# Mutating a minibinder against an Acinetobacter deacetylase

The target is a ChbG/HpnK family deacetylase from Acinetobacter.

Target sequence: MAKVCYCADDFAMNAEISDAIIQLIEQGALQATSCMTQSDLWETAAAKLKPFSDRVDIGLHLNLTHTFASGNLVFPLPMLIVRAWSASLNRELITQCIEEQWDLFVSVLGKQPDFIDGHQHIHQFPFIRDILLQLLKEKKFTGWIRNLQQPINPPPYRFKTRMLSALGSNSLASVHDKFHRTLILSGFCLLKIAKISL

Starting binder sequence: SSPEERLEYLRAFFKEIEEEMKDDFSDSELDELKAQQDRAIEAAKAVLENPGSDDEDKKKKFKKAKKDLAQAFSDYLKLIEKFKAKN

Backbone model:
Amino acid sequence: MAKVCYCADDFAMNAEISDAIIQLIEQGALQATSCMTQSDLWETAAAKLKPFSDRVDIGLHLNLTHTFASGNLVFPLPMLIVRAWSASLNRELITQCIEEQWDLFVSVLGKQPDFIDGHQHIHQFPFIRDILLQLLKEKKFTGWIRNLQQPINPPPYRFKTRMLSALGSNSLASVHDKFHRTLILSGFCLLKIAKISL
Amino acid sequence: SSPEERLEYLRAFFKEIEEEMKDDFSDSELDELKAQQDRAIEAAKAVLENPGSDDEDKKKKFKKAKKDLAQAFSDYLKLIEKFKAKN
């Protein structure tokens, strides 16, 4: 039978998203979540997530495009795309940024990420992808990488990953509405329709 | 990675974005977005075919290809914002 991996992005971006993700994990609706470790909320949000470490995969959600109060490195997405494809990004600067996000993950959760992905899919960009893969090799990373051809390790979810995103939401009701819509369209509605015959 | 691999990553990038937003947009709006994706793919091909070079003609083509790619992505993102504003 095919199984779907429901992954919620942007854990720790704000309290509303983080609390909604915890509720979905408690309900058994998610198999994975990925975390933005540059958030001022990271330590507080991670403390709520850590008890679920053996029930869900907890990943690092790499960020180069969203501004946090920390004064993190940020690129407008069109500029990042052009510079990644034209190989005109500063390799040392990008490497340092990724390492800092990695270190924030490990220092707070006490373990390596179970998987890696990227905010707005930046981990798939050619130049950035190459830096990430080299770093993960050096870290002896044993997890998986979401939606990347030829990863270091094969993903545990072979069939399908559905991403739940509440980007731009700043209320709990708005976050729940976006997550619920995604779950319905991804299969919960279809499972409800088929519940009787199977 | 090879030029073919880079283009496949870009196609995968667009596919992932489309999957995240397809419930928000009509089929007509998704078709317009696909046209811009195709434009960006062609510009990216030009960037990859004209890498940094010792040749003045190739330097001009590389610079133009970068400008075309940036414009294609800017237009794509503007179109997404336009369609979001209607919803």

Every structure and binding effect described here is a computer prediction, not a measurement.

1. If the binder's glutamate 20 were mutated to methionine and alanine 44 to histidine, would binding suffer? These residues, in helices 1 and 2, have no assignable contacts, because the starting design has no reliable pose on the target. Yes, binding is predicted to suffer. The variant has no reliable pose either, so contacts cannot say why.

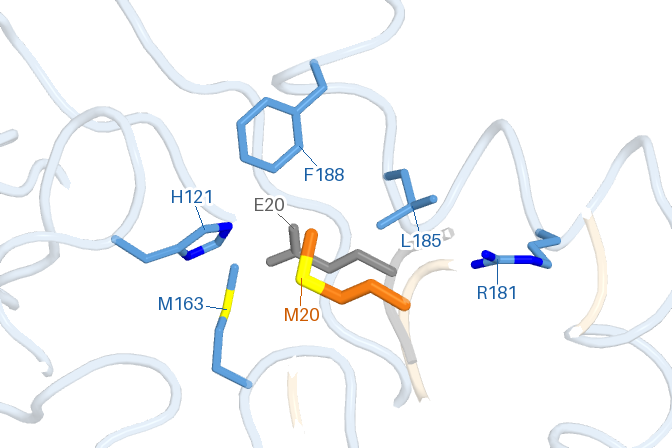
Glutamate 20 to methionine, with the old side chain in gray, the new in orange, and target His121, Met163, Arg181, Leu185 and Phe188 in blue. In every panel, a dashed line is a polar contact in that particular model; the text follows the consensus of the predictions, so the two can differ.

2. Would mutating glutamate 8 to phenylalanine and leucine 77 to arginine improve the binder? Neither position, in helices 1 and 3 respectively, has a known partner. Probably not; the prediction looks worse. Placement on the target stays uncertain, and the starting sequence remains the working design.

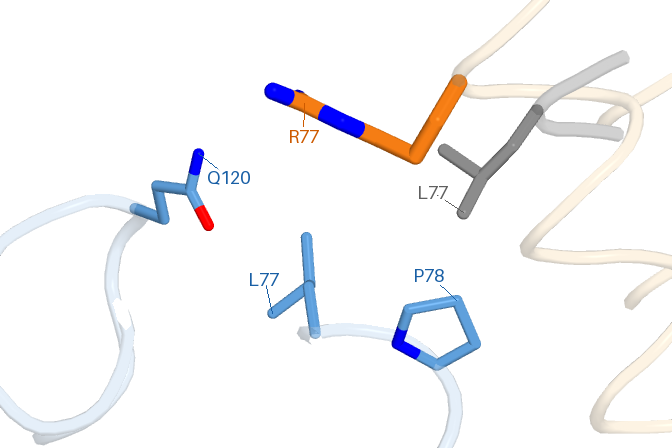
Binder leucine 77 to arginine, with target Leu77, Pro78 and Gln120.

3. Does mutating leucine 10 to phenylalanine and leucine 48 to glutamate strengthen the binder's hold? These leucines, in helices 1 and 2, also lack defined contacts. No, predicted binding gets weaker. No trustworthy pose emerges, though a charge replacing a leucine may disturb packing between the helices.

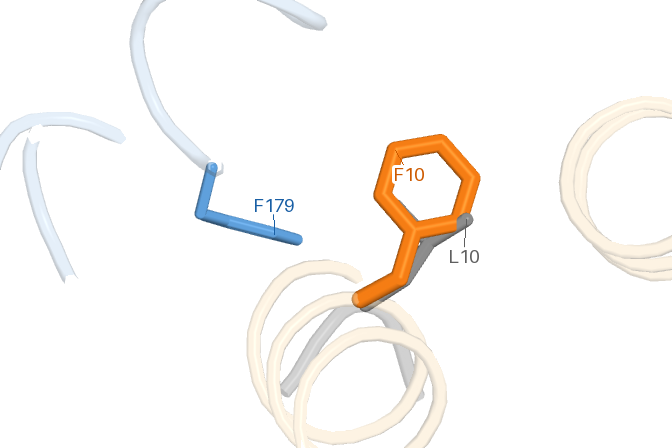
Leucine 10 to phenylalanine, with target Phe179.

4. Would you keep a variant with glutamate 5 mutated to aspartate and leucine 69 to arginine? What these helix 1 and helix 3 residues touch is unknown. Drop it; computed binding suffers. The pose is still unresolved, so any cost of burying arginine's charge is conjecture.

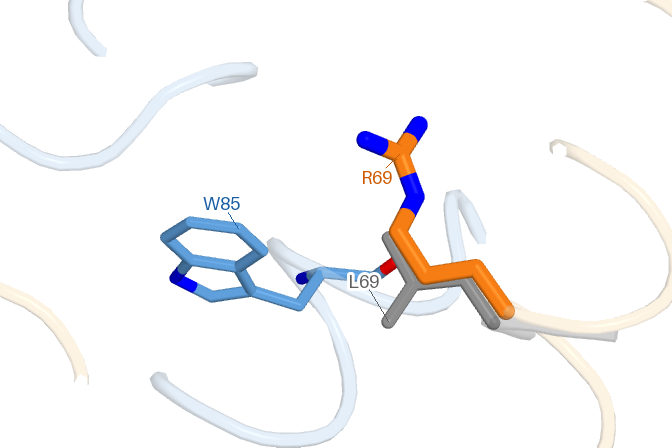
Leucine 69 to arginine, with target Trp85.

5. With tyrosine 9 mutated to tryptophan and alanine 12 to asparagine, is binding tightened or loosened? Both sit in helix 1, without established partners. Greatly tightened, by the look of the prediction, and this becomes the working design. A credible pose appears, with Trp9 against the target's Trp85, Phe125 and Pro126, while Asn12 makes no lasting contact. The broad indole ring plausibly suits this aromatic and proline surface, but the two mutations arrive together and neither can claim the gain alone.

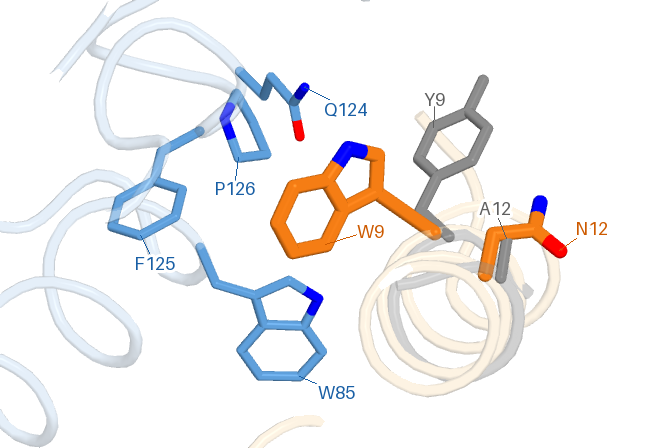
Tyrosine 9 to tryptophan and alanine 12 to asparagine, with target Trp85, Gln124, Phe125 and Pro126.

6. What's the verdict on alanine 44 to isoleucine with phenylalanine 73 to histidine? Ala44 lies against target Trp85, and Phe73, in helix 3, covers target Pro78, Ile81 and Val82. Very unfavourable, with much weaker predicted binding. The pose is no longer reliable. Isoleucine may crowd the tryptophan, and histidine is probably too polar for the greasy patch under Phe73.

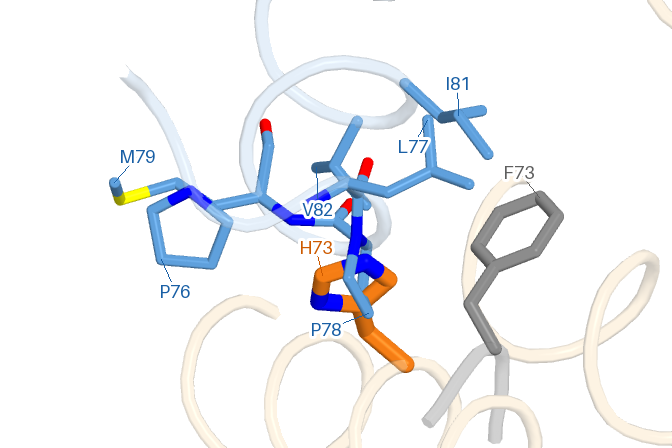
Phenylalanine 73 to histidine, with target Pro76, Leu77, Pro78, Met79, Ile81 and Val82.

7. If glutamate 20 were mutated to valine and glutamate 81 to alanine, would binding suffer? Glu20 grazes target Thr161 and Met163, while Glu81, in helix 3, has no regular partner. Yes, binding is expected to suffer. The binder shifts, and neither new residue holds a contact. So little is lost directly that contacts hardly explain the decline, although valine is a poorer helix former than glutamate.

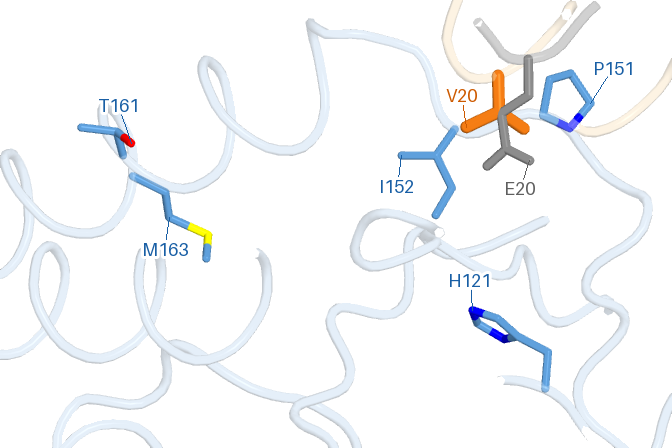
Glutamate 20 to valine, with target His121, Pro151, Ile152, Thr161 and Met163.

8. Would mutating lysine 67 to aspartate and alanine 70 to isoleucine make the binder better? In helix 3, Lys67 has no persistent contact and Ala70 only brushes target Pro78 and Val82. Probably, yes; predicted binding improves, and the working design takes both mutations. The pose adjusts, Ile70 nestles against target Pro78, Met79 and Val82, and binder Lys66 gains a hydrogen bond to target Ser88. Isoleucine seems to fill hydrophobic space that alanine leaves empty, though Asp67, which has no steady partner, could help indirectly.

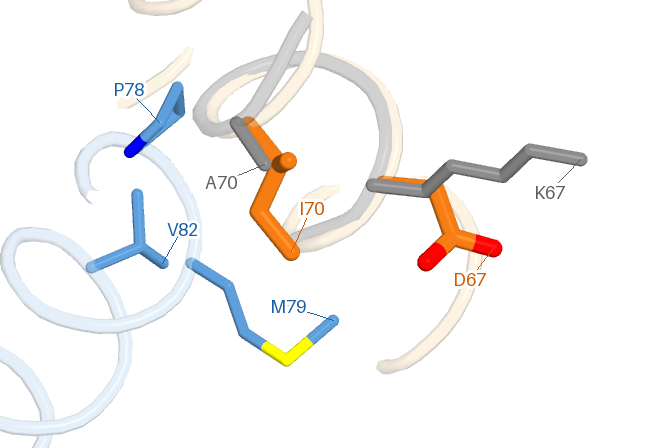
Alanine 70 to isoleucine and lysine 67 to aspartate, with target Pro78, Met79 and Val82.

9. Does mutating leucine 48 to aspartate and phenylalanine 73 to serine strengthen the hold? Leu48 rests on target Trp85, and Phe73 spans target Pro78, Ile81 and Val82. No, modelled binding gets far weaker. Asp48 still touches Trp85 and hydrogen-bonds to it, but Ser73 reaches only Pro78. As the binder moves, its Leu7 meets Trp85 and its Phe13 and Glu20 meet target His121, while hydrogen bonds from its Arg6 backbone to Trp85 and its Lys66 to Ser88 disappear. The new contacts apparently cannot replace the lost hydrophobic cover.

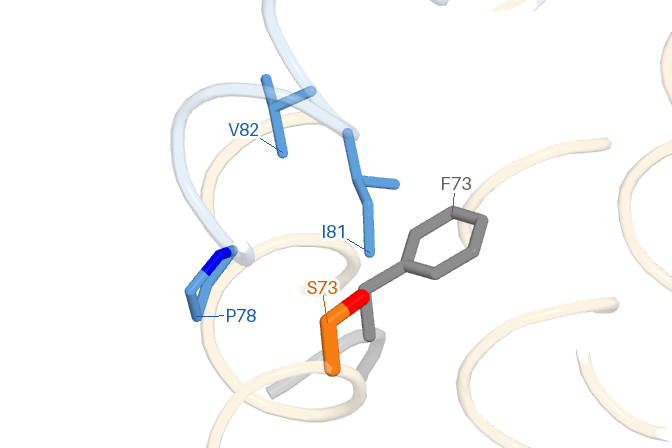
Phenylalanine 73 to serine, with target Pro78, Ile81 and Val82.

10. Would you keep or drop glutamate 16 to valine with alanine 44 to valine? Glu16, in helix 1, has no stable contact, and Ala44 adjoins target Trp85. Drop it; predicted binding suffers badly. The variant has no dependable pose. As in variant 6, a branched side chain at 44 accompanies the collapse, suggesting little room there, although each case includes another mutation.

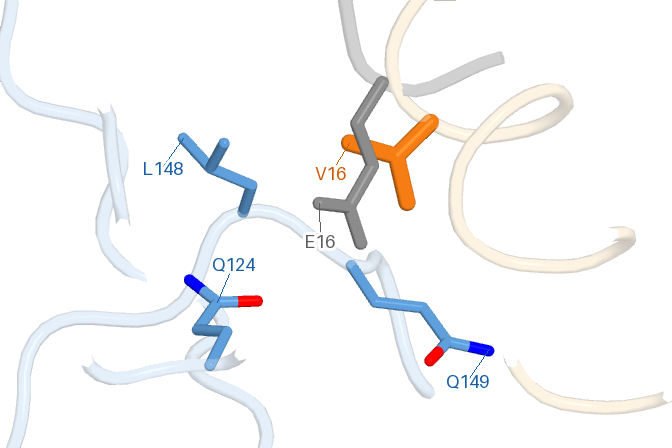
Glutamate 16 to valine, with target Gln124, Leu148 and Gln149.

11. With tryptophan 9 mutated back to tyrosine and phenylalanine 13 to leucine, is binding tightened or loosened? Trp9 contacts target Trp85, Phe125 and Pro126, and Phe13, also in helix 1, leans on target Ile81. Seemingly neither, in the prediction, so the working design stays. In a shifted pose, Tyr9 keeps Pro126 and hydrogen-bonds to the backbone of target Gln124, while Leu13 just skims Ile81. That bond may offset the reduced packing. Tryptophan is evidently not indispensable here, another reason not to credit it alone for variant 5.

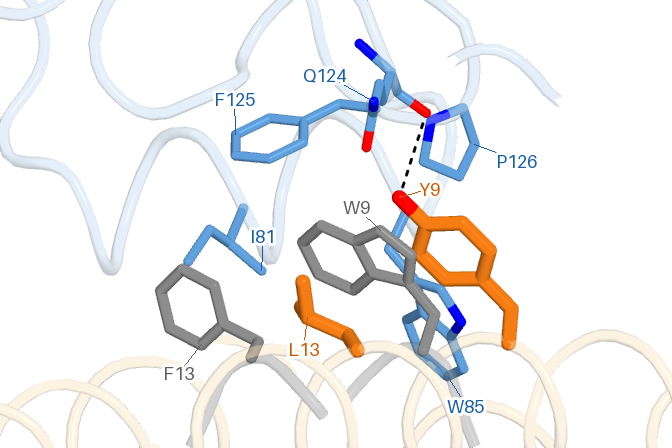
Tryptophan 9 to tyrosine and phenylalanine 13 to leucine, with target Ile81, Trp85, Gln124, Phe125 and Pro126.

12. What's the verdict on arginine 6 to serine with leucine 10 to valine? Both helix 1 residues press on target Trp85; Arg6 also hydrogen-bonds to it through its own backbone, and to the tryptophan's backbone as well. Strongly unfavourable, with much weaker computed binding. Both replacements still touch Trp85, and binder Trp9 reaches target Ile81 as the pose moves, but Ser6 keeps only the bond from its own backbone. The shorter side chains probably enclose the tryptophan less well, besides losing the bond to its backbone.

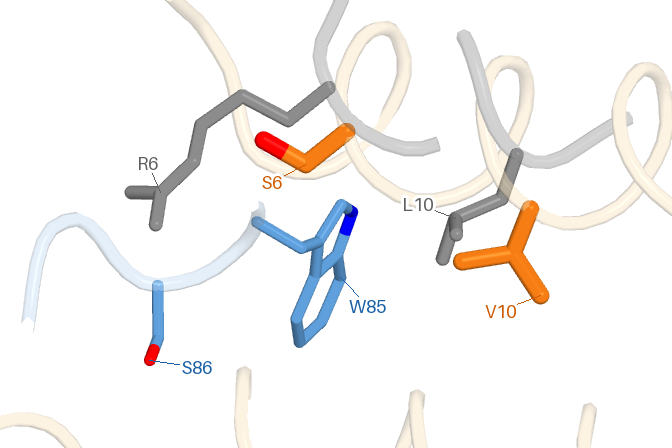
Arginine 6 to serine and leucine 10 to valine, with target Trp85 and Ser86.

13. If the binder's leucine 69 were mutated to asparagine and its leucine 77 to serine, would binding suffer? The first sits against target Val82 and Trp85, the second against the target's own Leu77 and Pro78. Yes, predicted binding suffers severely. No convincing pose remains, probably because small polar side chains strip helix 3 of the surface that matches this hydrophobic target helix.

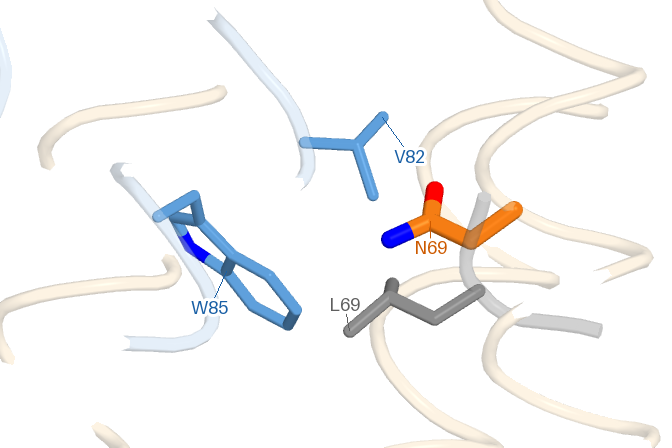
Leucine 69 to asparagine, with target Val82 and Trp85.

14. Would mutating glutamate 19 to glutamine and leucine 48 to histidine improve the binder? Glu19, in helix 1, has no consistent partner, whereas Leu48 touches target Trp85. Probably not; the modelled result is worse. The binder shifts and neither new residue keeps a contact. Losing leucine's nonpolar fit against the indole is the likelier cause, in line with the charged replacements in variants 3 and 9.

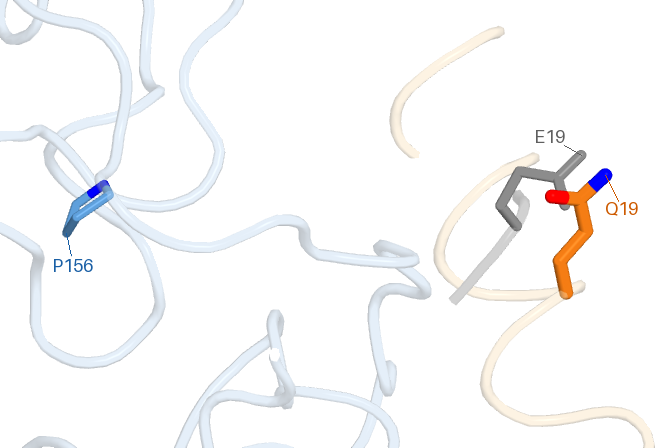
Glutamate 19 to glutamine, with target Pro156.

15. Does mutating arginine 6 to tyrosine and aspartate 23 to glutamate strengthen the hold? Arg6 packs and hydrogen-bonds with target Trp85, while Asp23, further along helix 1, has no steady contact. No, predicted binding falls sharply. The pose becomes uncertain. Tyrosine's rigid ring probably cannot reproduce arginine's flexible reach to the target backbone, and the serine in variant 12 suggests that going smaller is no remedy.

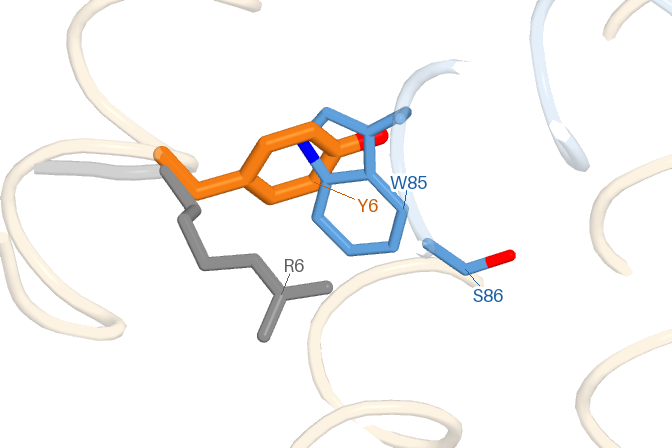
Arginine 6 to tyrosine, with target Trp85 and Ser86.

16. Would you keep tryptophan 9 to phenylalanine with valine 47 to isoleucine? Trp9 bridges target Trp85, Phe125 and Pro126, and Val47, in helix 2, also meets Trp85. Drop it; binding is predicted to be far weaker. Ile47 still touches Trp85, but Phe9 retains only Phe125 and Pro126. The binder moves, losing its Lys66 bond to target Ser88 and its Ile70 contact with target Met79. Phenylalanine has neither tryptophan's breadth nor tyrosine's hydroxyl, which may matter, or the larger Ile47 may push the binder out of place.

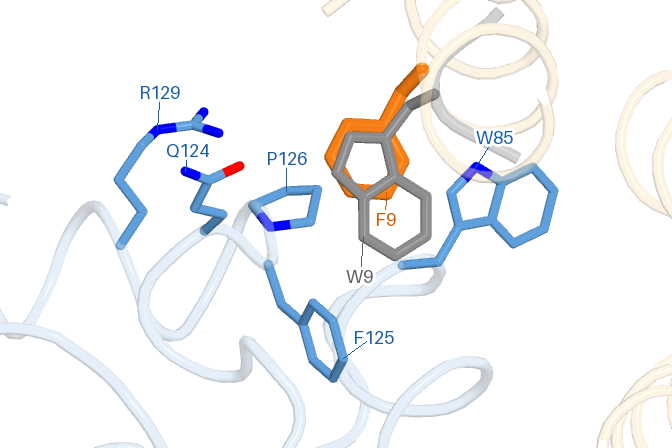
Tryptophan 9 to phenylalanine, with target Trp85, Gln124, Phe125, Pro126 and Arg129.

17. With lysine 22 mutated to glutamine and aspartate 23 to lysine, is binding tightened or loosened? Neither helix 1 residue maintains a target contact. Neither, it seems; predicted binding is about the same, and the working design is retained. The replacements also stay clear of the target, which presumably explains why the altered charges matter so little.

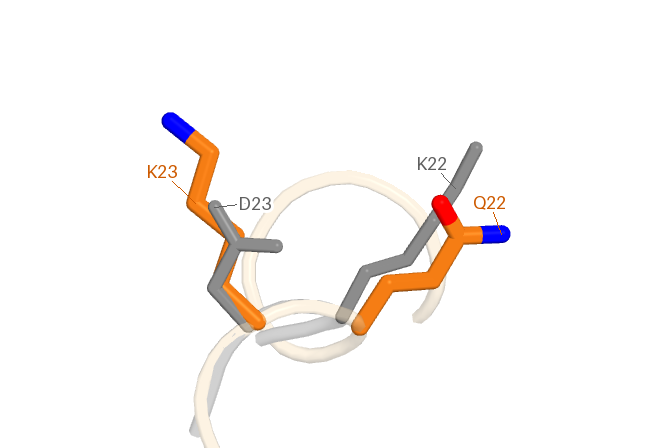
Aspartate 23 to lysine and lysine 22 to glutamine, with no target residue near enough to draw.

18. What's the verdict on the binder's phenylalanine 62 to tyrosine with its leucine 77 to phenylalanine? In helix 3, Phe62 has no lasting contact, and Leu77 meets the target's Leu77 and Pro78. Favourable: predicted binding improves, and both mutations enter the working design. Phe77 keeps those partners and adds target Ile81, while Tyr62 lightly touches target Ser86. The larger ring at 77 probably extends the hydrophobic cover, though its share of the gain is not isolated.

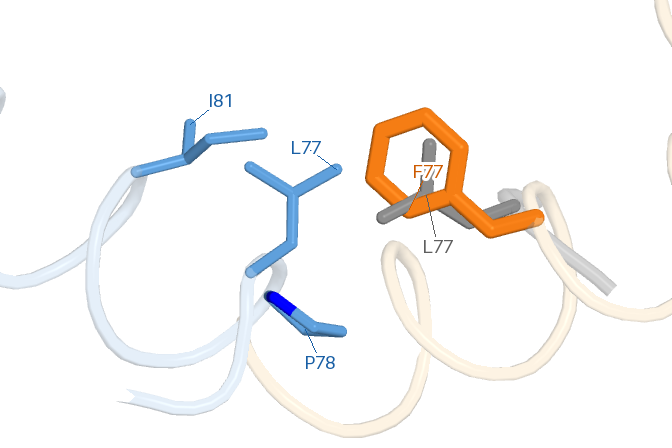
Binder leucine 77 to phenylalanine, with target Leu77, Pro78 and Ile81.

Variant 18 is the best design overall, combining the mutations of variants 5, 8 and 18. It has a confidently modelled interface and is predicted to bind far better than the start.

Final binder sequence: SSPEERLEWLRNFFKEIEEEMKDDFSDSELDELKAQQDRAIEAAKAVLENPGSDDEDKKKKYKKAKDDLIQAFSDYFKLIEKFKAKN

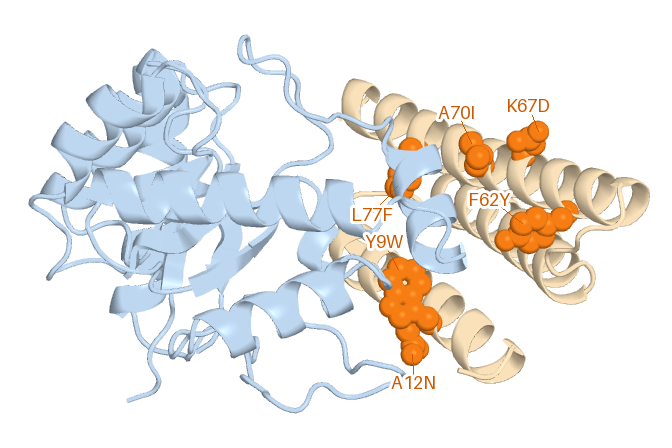
The whole final complex, with the target in pale blue, the binder in pale orange and side chains that differ from the start as orange spheres.

The predictions favor a binder that surrounds the target's Trp85 and covers the hydrophobic helix beside it. Around Trp85, they favor arginine at binder position 6 for packing and hydrogen bonding, leucines at 10, 48 and 69, valine at 47 and a small alanine at 44. Position 9 suits tryptophan, which also reaches target Phe125 and Pro126, although tyrosine is tolerated alongside Leu13.

Over the target's Leu77, Pro78, Met79, Ile81 and Val82, the models prefer substantial nonpolar side chains: binder Phe13, Ile70, Phe73 and Phe77. Binder Ser74 adds a contact with Pro78, and Lys66 hydrogen-bonds to target Ser88 at the edge, while positions 22 and 23 appear to tolerate charge changes. Since mutations come in pairs, each preference is an inference, but the predictions argue against polar or charged residues at binder positions 48, 69, 73 and 77, added bulk at 44, and replacing Arg6.